# Shaping a helical minibinder against CopC

The target is the copper resistance protein CopC from Alphaproteobacteria: MRRILLALTLVASLSAPVLAHPKLLSASPAADATVTTAPRTLVLNFSETLLAPMSGAELTMIMPGMAAHVIPTKTSVGADGRSLVLTLAAPLPRGQYQVAWHVVSADTHRVTGSYKIQVG

The starting binder is a 75-residue, four-helix miniprotein: SMRQAIMRFMMLYFQAMPEEERREFEELERRYESGELSDEEAERILRRFRRKGRRAYREVYGEEALRRAAAEEAQ

Modelled complex:
Amino acid sequence: MRRILLALTLVASLSAPVLAHPKLLSASPAADATVTTAPRTLVLNFSETLLAPMSGAELTMIMPGMAAHVIPTKTSVGADGRSLVLTLAAPLPRGQYQVAWHVVSADTHRVTGSYKIQVG
Amino acid sequence: SMRQAIMRFMMLYFQAMPEEERREFEELERRYESGELSDEEAERILRRFRRKGRRAYREVYGEEALRRAAAEEAQ
């Protein structure tokens, strides 16, 4: 009676890890936020562990009617393995910025995205 | 336009510059907006600031970053 059916119940409890696309969970400054103080770092938090050599982000200052300017940053994967950290060598000027990110999770999913922030 | 050139300088170089030089540039901007300077006068002054700004940019971000910024400015 307690035969093979009990074994099926055990198998259901050993669910394989779900293969999921990495998602941007949060950012500092937050996506689409306006901040009054120029940040020195940007942090992007993801749902999955990232492959550092294949993951990164770019920061671009945008202004209507003018060509965009790429802000030099140092980009690294944070100590938790799930975040991108952009380090700035100088304060950001007042203006609008686009953060364009690309990540590869440890299970090899590739995802890109972007968001904006306003300084001042 | 001269206004656009001033704004482009602000985008690229201003924040890399030392505080004293930033204040001097803000004075150029004020004099231009108030009508004290002709476009030609402002252009000459901006050219001097561009040299200072590029030097400061190089010190903060390095030579490769400066080359990219200069290429963007030429666009």

The site is a patch of CopC strands and loops. Binder helix 1 lies across target M61, M63, M66, H69 and P93, while helices 3 and 4 reach target H69, P72 and A89. Mutations are always in the binder, and the starting design is the first lead.

Every structure and outcome here comes from computer prediction, with no binding measured.

## Helix 1 and the target's methionines

Trial 1. Binder Q4 grazes target G65 and M66, while R8 rests on target M66 and A67 and hydrogen-bonds to the A67 backbone. True or false: Q4V with R8K weakens predicted binding?

Result: True, and the pair is dropped. The model cannot place this variant with confidence. Lysine may be a poor substitute for arginine's broad hydrogen-bonding group, though Q4V could also be responsible.

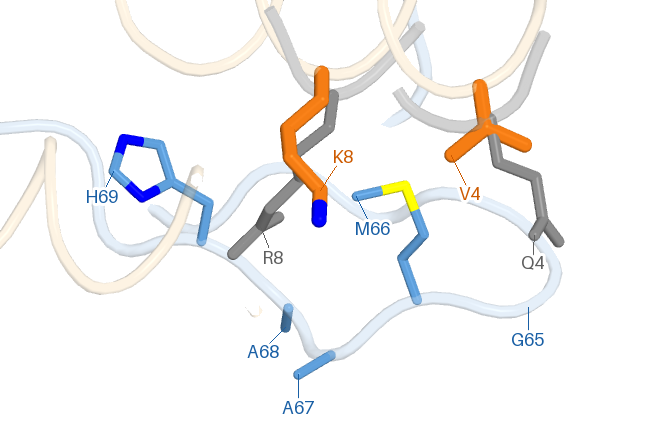
Q4V and R8K near target G65, M66 and A67, with old side chains gray, new ones orange and target residues blue. In every panel, a dashed line is a polar contact in that particular model; a bond that most other predictions lack is treated as absent in the text.

Trial 2. Binder M10 only brushes target P93. Does M10F make a stronger or weaker binder?

Result: Much stronger in the prediction, and it becomes the current lead. F10 packs against both target M61 and P93. A flat, rigid ring probably fills the space between these nonpolar residues better than flexible methionine.

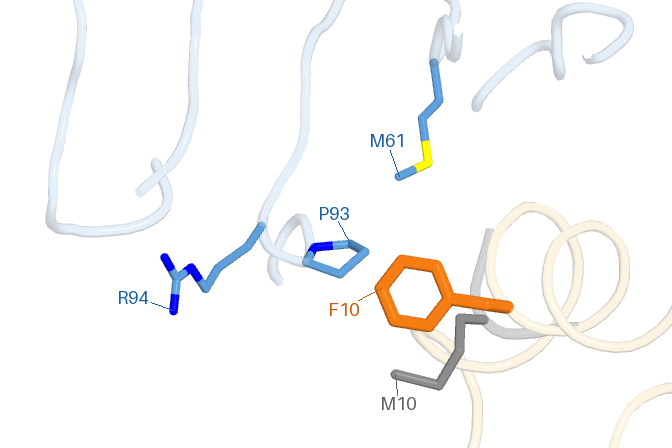
M10F beside target M61, P93 and R94.

Trial 3. Binder F10 sits against target M61 and P93, and A69, in helix 4, hardly reaches target H69. What is the expected effect of F10Y with A69V?

Result: Binding is expected to improve, and both are kept. Y10 stays on target M61, now touches R94 and hydrogen-bonds to its backbone, while V69 leans on target H69. Tyrosine plausibly adds a polar anchor to a useful ring, but either mutation could supply the gain.

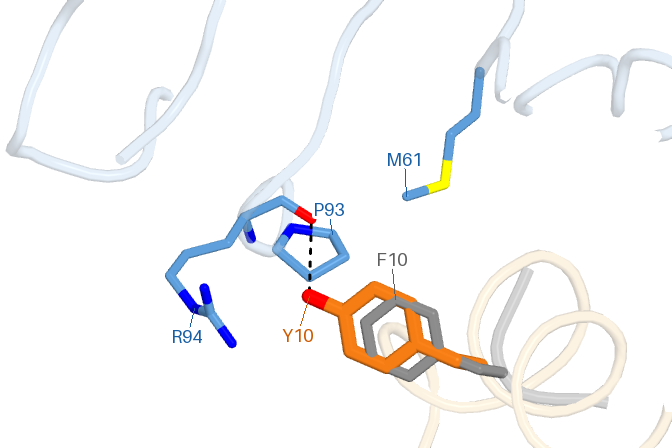
F10Y beside target M61, P93 and R94.

## The P93 loop and the middle of helix 1

Trial 4. Binder F14 lies on target P93, and E27, in helix 2, has no lasting target contact. Does F14L with E27R loosen the binder's hold?

Result: No, the modelled hold gets firmer, and both join the lead. L14 still meets target P93, and R27 stays clear of the target. Binder Q15 and R22 gain hydrogen bonds to the backbones of target A90 and P91, respectively, while binder V60 and V69 lose their packing. The binder may be settling closer to this loop.

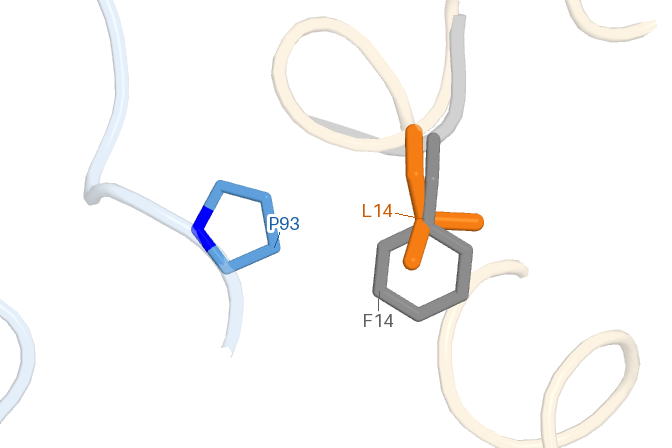
F14L against target P93.

Trial 5. Binder M11 nestles among target M61, M63, M66 and A68, and L12 rests on target H69. True or false: with M11F and L12R, the binder falls behind the current lead?

Result: True, predicted binding is far weaker, so the lead stays. No reliable complex emerges. A rigid ring may crowd the methionines, or arginine may suit the histidine poorly.

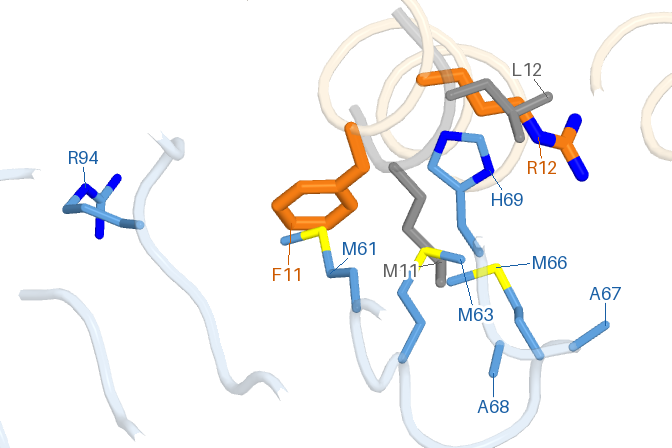
M11F and L12R near target M61, M63, M66 and H69.

Trial 6. Binder Y10 touches target M61, P93 and R94, Y61 covers target P72 and A89, and E72 hydrogen-bonds to target H69. Would Y10E, Y61F and E72H together bind more strongly or more weakly?

Result: Far more weakly, the model predicts, and all three are discarded. The binder's position becomes uncertain. Replacing the ring at position 10 with a charge is a likely cost, though the other mutations may add to it.

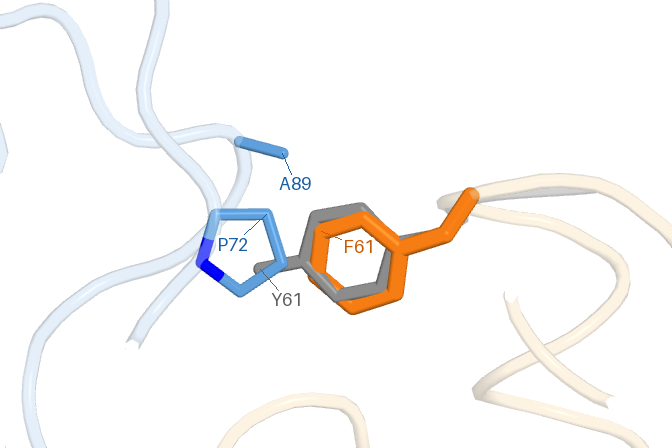
Y61F, laid onto the lead's pose, near target P72 and A89.

Trial 7. Binder Y10 holds its hydrogen bond to the target R94 backbone, and L14 sits on target P93. What should Y10M with L14Y do to binding?

Result: It is expected to diminish, and the lead is unchanged. M10 and Y14 both touch only target P93, and binder R22 loses its bond to target P91. A ring at position 14 apparently cannot replace one at 10 that also reaches target M61 and R94.

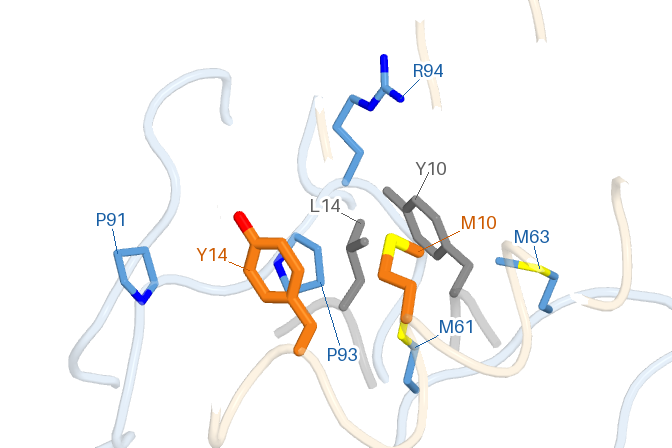
Y10M and L14Y near target M61, P93 and R94.

## Target H69 and the helix that faces it

Trial 8. Binder L12 packs against target H69. Does L12V reduce the binder's hold?

Result: Yes, the predicted hold is reduced, so leucine stays. V12 still touches target H69, but binder E72 loses its hydrogen bond and packing there. Shorter and less suited to a helix, valine may shift how the binder meets the histidine.

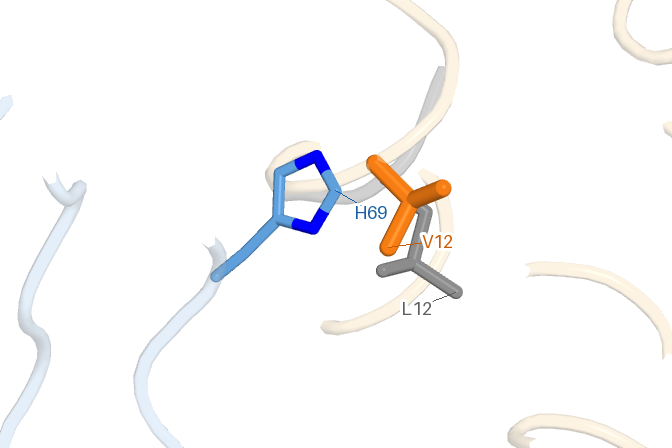
L12V beside target H69.

Trial 9. Binder Y10 spans target M61, P93 and R94, with L12 on target H69. True or false: Y10H with L12V binds less well than the current lead?

Result: True in the model, and neither is kept. V12 remains on target H69, while H10 makes no consistent contact, perhaps being too small and polar to bridge the gap. Since L12V is unfavorable alone, the cost of Y10H is unclear.

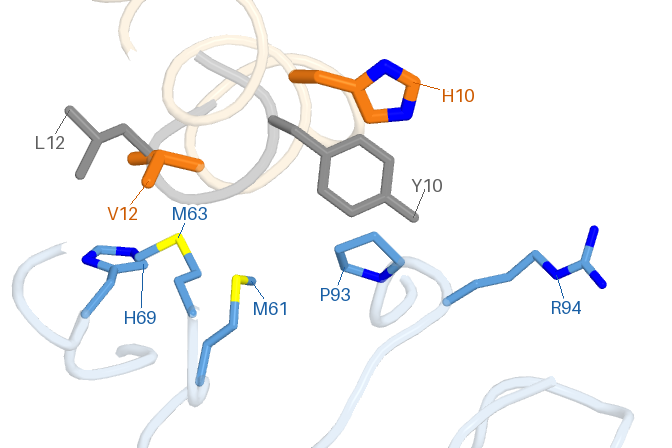
Y10H and L12V near target M61, H69, P93 and R94.

Trial 10. Binder Y10 and M11 share target M61, and M11 also meets target M63, M66 and A68. Stronger or weaker with Y10M and M11A?

Result: Much weaker by prediction, and the lead stands. The model finds no convincing arrangement. Losing the ring and trimming its neighbor to a methyl group probably leaves the center of the interface underfilled.

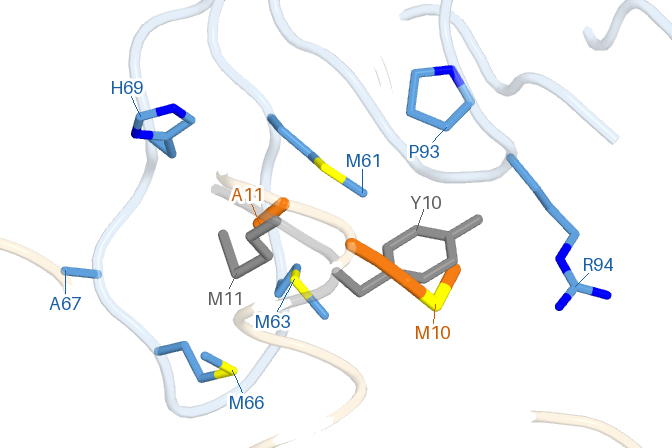
Y10M and M11A near target M61, M63, M66 and P93.

Trial 11. Binder L12 contacts target H69, while E29, in helix 2, has no regular partner on the target. How are L12F and E29F expected to affect binding?

Result: They are expected to weaken it sharply, and both are set aside. F12 touches target H69, and F29 finds no partner. Binder R8 loses its bond to target A67, and E72 no longer packs on target H69. The bulkier F12 may nudge helix 1 out of place, though E29F could also matter.

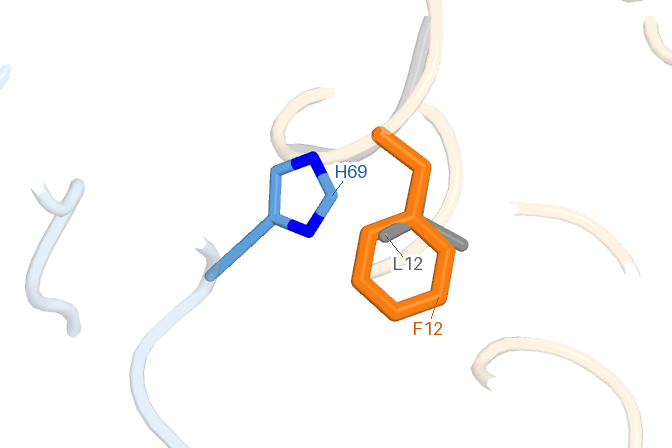
L12F beside target H69.

Trial 12. Binder Y10 bonds to the target R94 backbone, Q15 bonds to the target A90 backbone and touches P93, and V60 skims target A89. Do Y10M, Q15Y and V60R loosen the hold?

Result: Yes, the computed hold drops steeply, and the lead is retained. No dependable binding position is found. Removing hydrogen bonds at both ends of the target loop while adding bulk may be too disruptive.

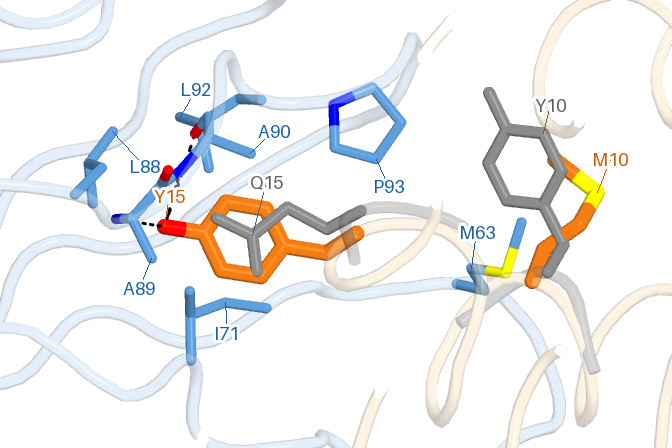
Y10M and Q15Y near target M63, A90 and P93.

Trial 13. Binder L12 rests on target H69, and Q15 on target A90 and P93. True or false: L12N with Q15R gives up ground to the current lead?

Result: True, predicted binding is much poorer, and the pair is dropped. With the complex uncertain, contacts offer no explanation. Asparagine has less nonpolar surface than leucine, and arginine may be too long here.

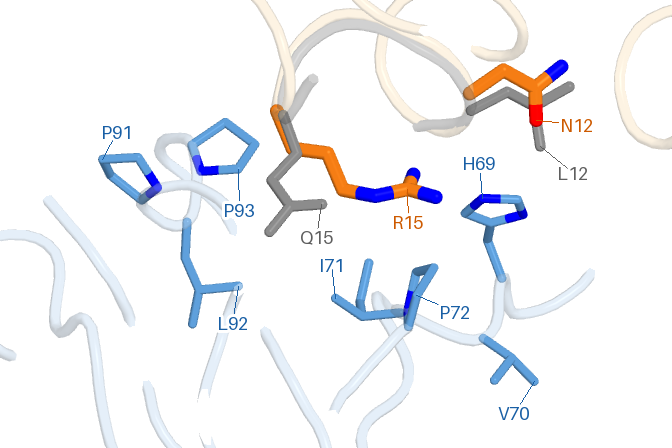
L12N and Q15R near target H69, I71 and P93.

## Where helices 1 and 4 meet the target

Trial 14. Binder M11 sits among the target methionines, Q15 bonds to the target A90 backbone, and A70, in helix 4, has no stable target contact. Do M11Q, Q15S and A70L make a stronger or weaker binder?

Result: Stronger, as modelled, and all three enter the lead. Q11 packs on target M61, M63 and H69 and hydrogen-bonds to the backbones of target M61 and A67. S15 touches only target P93, and L70 stays off the interface.

Elsewhere, binder Y10 reaches target M63, the L12 backbone bonds to target H69, and E26 forms a salt bridge with target R94. Glutamine probably fits because it roughly matches methionine's length while satisfying backbone polar groups, but its contribution is not isolated.

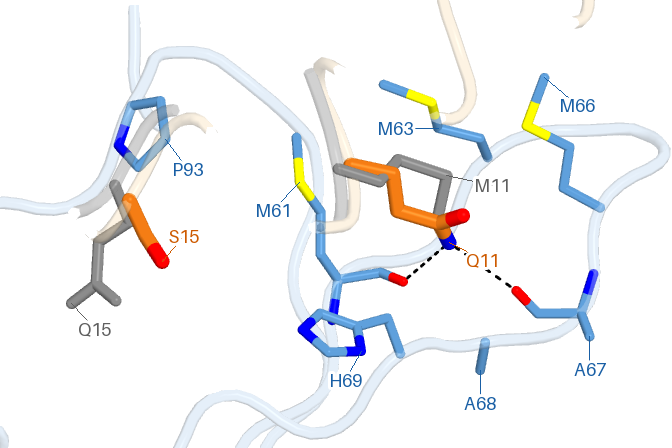
M11Q and Q15S near target M61, M63, A67, H69 and P93.

Trial 15. Binder V69 makes only glancing contact with target H69. What effect is V69F expected to have?

Result: Binding is expected to fall considerably, so valine stays. Binder F69 and Y57 now pack on target H69, but binder E72 loses its hydrogen bond to it, and the salt bridge to target R94 disappears. The ring seems to gain packing by displacing better polar contacts.

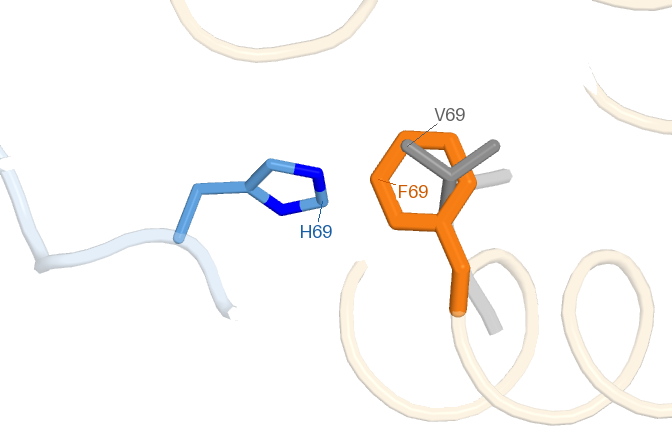
V69F beside target H69.

Trial 16. Binder L12 and E72 both hydrogen-bond to target H69, L12 through its backbone, and L14 lies on target P93. Do L12F, L14V and E72K reduce the hold?

Result: Yes, the predicted hold slackens, and none is kept. F12 and V14 still pack on the same partners, but K72 loses contact. Both bonds to target H69 vanish, as does binder R8's bond to target A67, which plausibly explains the decline.

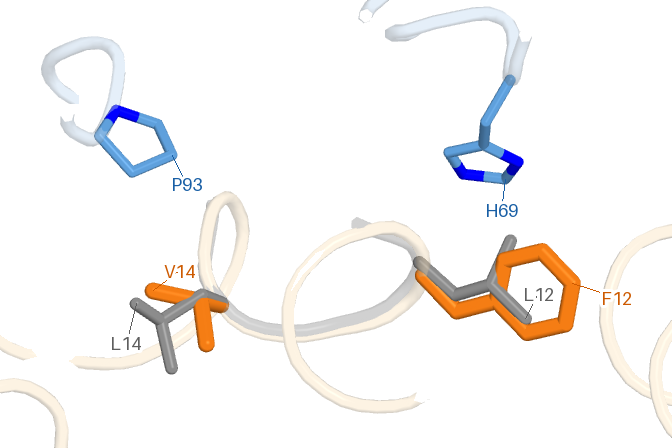
L12F and L14V beside target H69 and P93.

## What CopC wants from a binder

The best design comes from trial 14 and carries M10Y, M11Q, F14L, Q15S, E27R, A69V and A70L. Its interface is confidently modelled, and it is predicted to bind far better than the start.

Its sequence is: SMRQAIMRFYQLYLSAMPEEERREFERLERRYESGELSDEEAERILRRFRRKGRRAYREVYGEEALRRVLAEEAQ

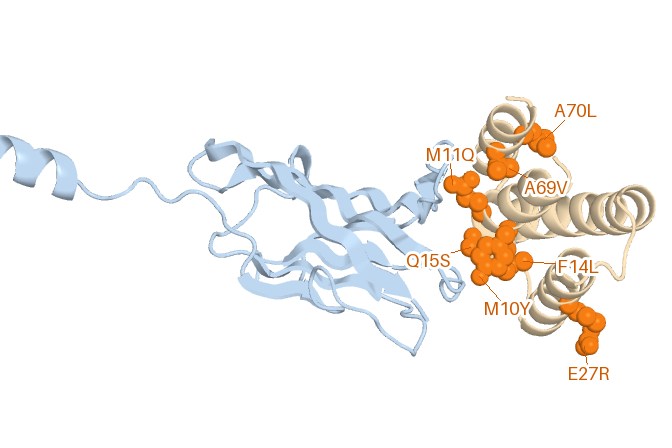
The final complex, with the target pale blue, the binder pale orange and side chains that differ from the start as orange spheres.

The predictions favor an interface carried by helix 1. Binder position 10 prefers a large aromatic ring between target M61 and P93, with tyrosine also reaching the R94 backbone. Position 11 suits a slender side chain, such as glutamine, that can pack among the methionines and bond to the backbone. Leucine fits at 12, against target H69, and at 14, against target P93, where a small serine at 15 also works.

Around this core, the favored design has binder M7 on the target methionines and Y57 and Y61 on target P72. Its polar anchors pair binder R8 with target A67, R22 with P91, E26 with R94, and E72 with H69.

The models argue against valine at binder position 12 and phenylalanine at 69. More tentatively, since these changes came in combinations, avoid removing the six-membered ring at 10, putting alanine or a ring at 11, or adding bulk at 12 or 15. Near target H69, keeping hydrogen bonds appears to matter more than adding packing.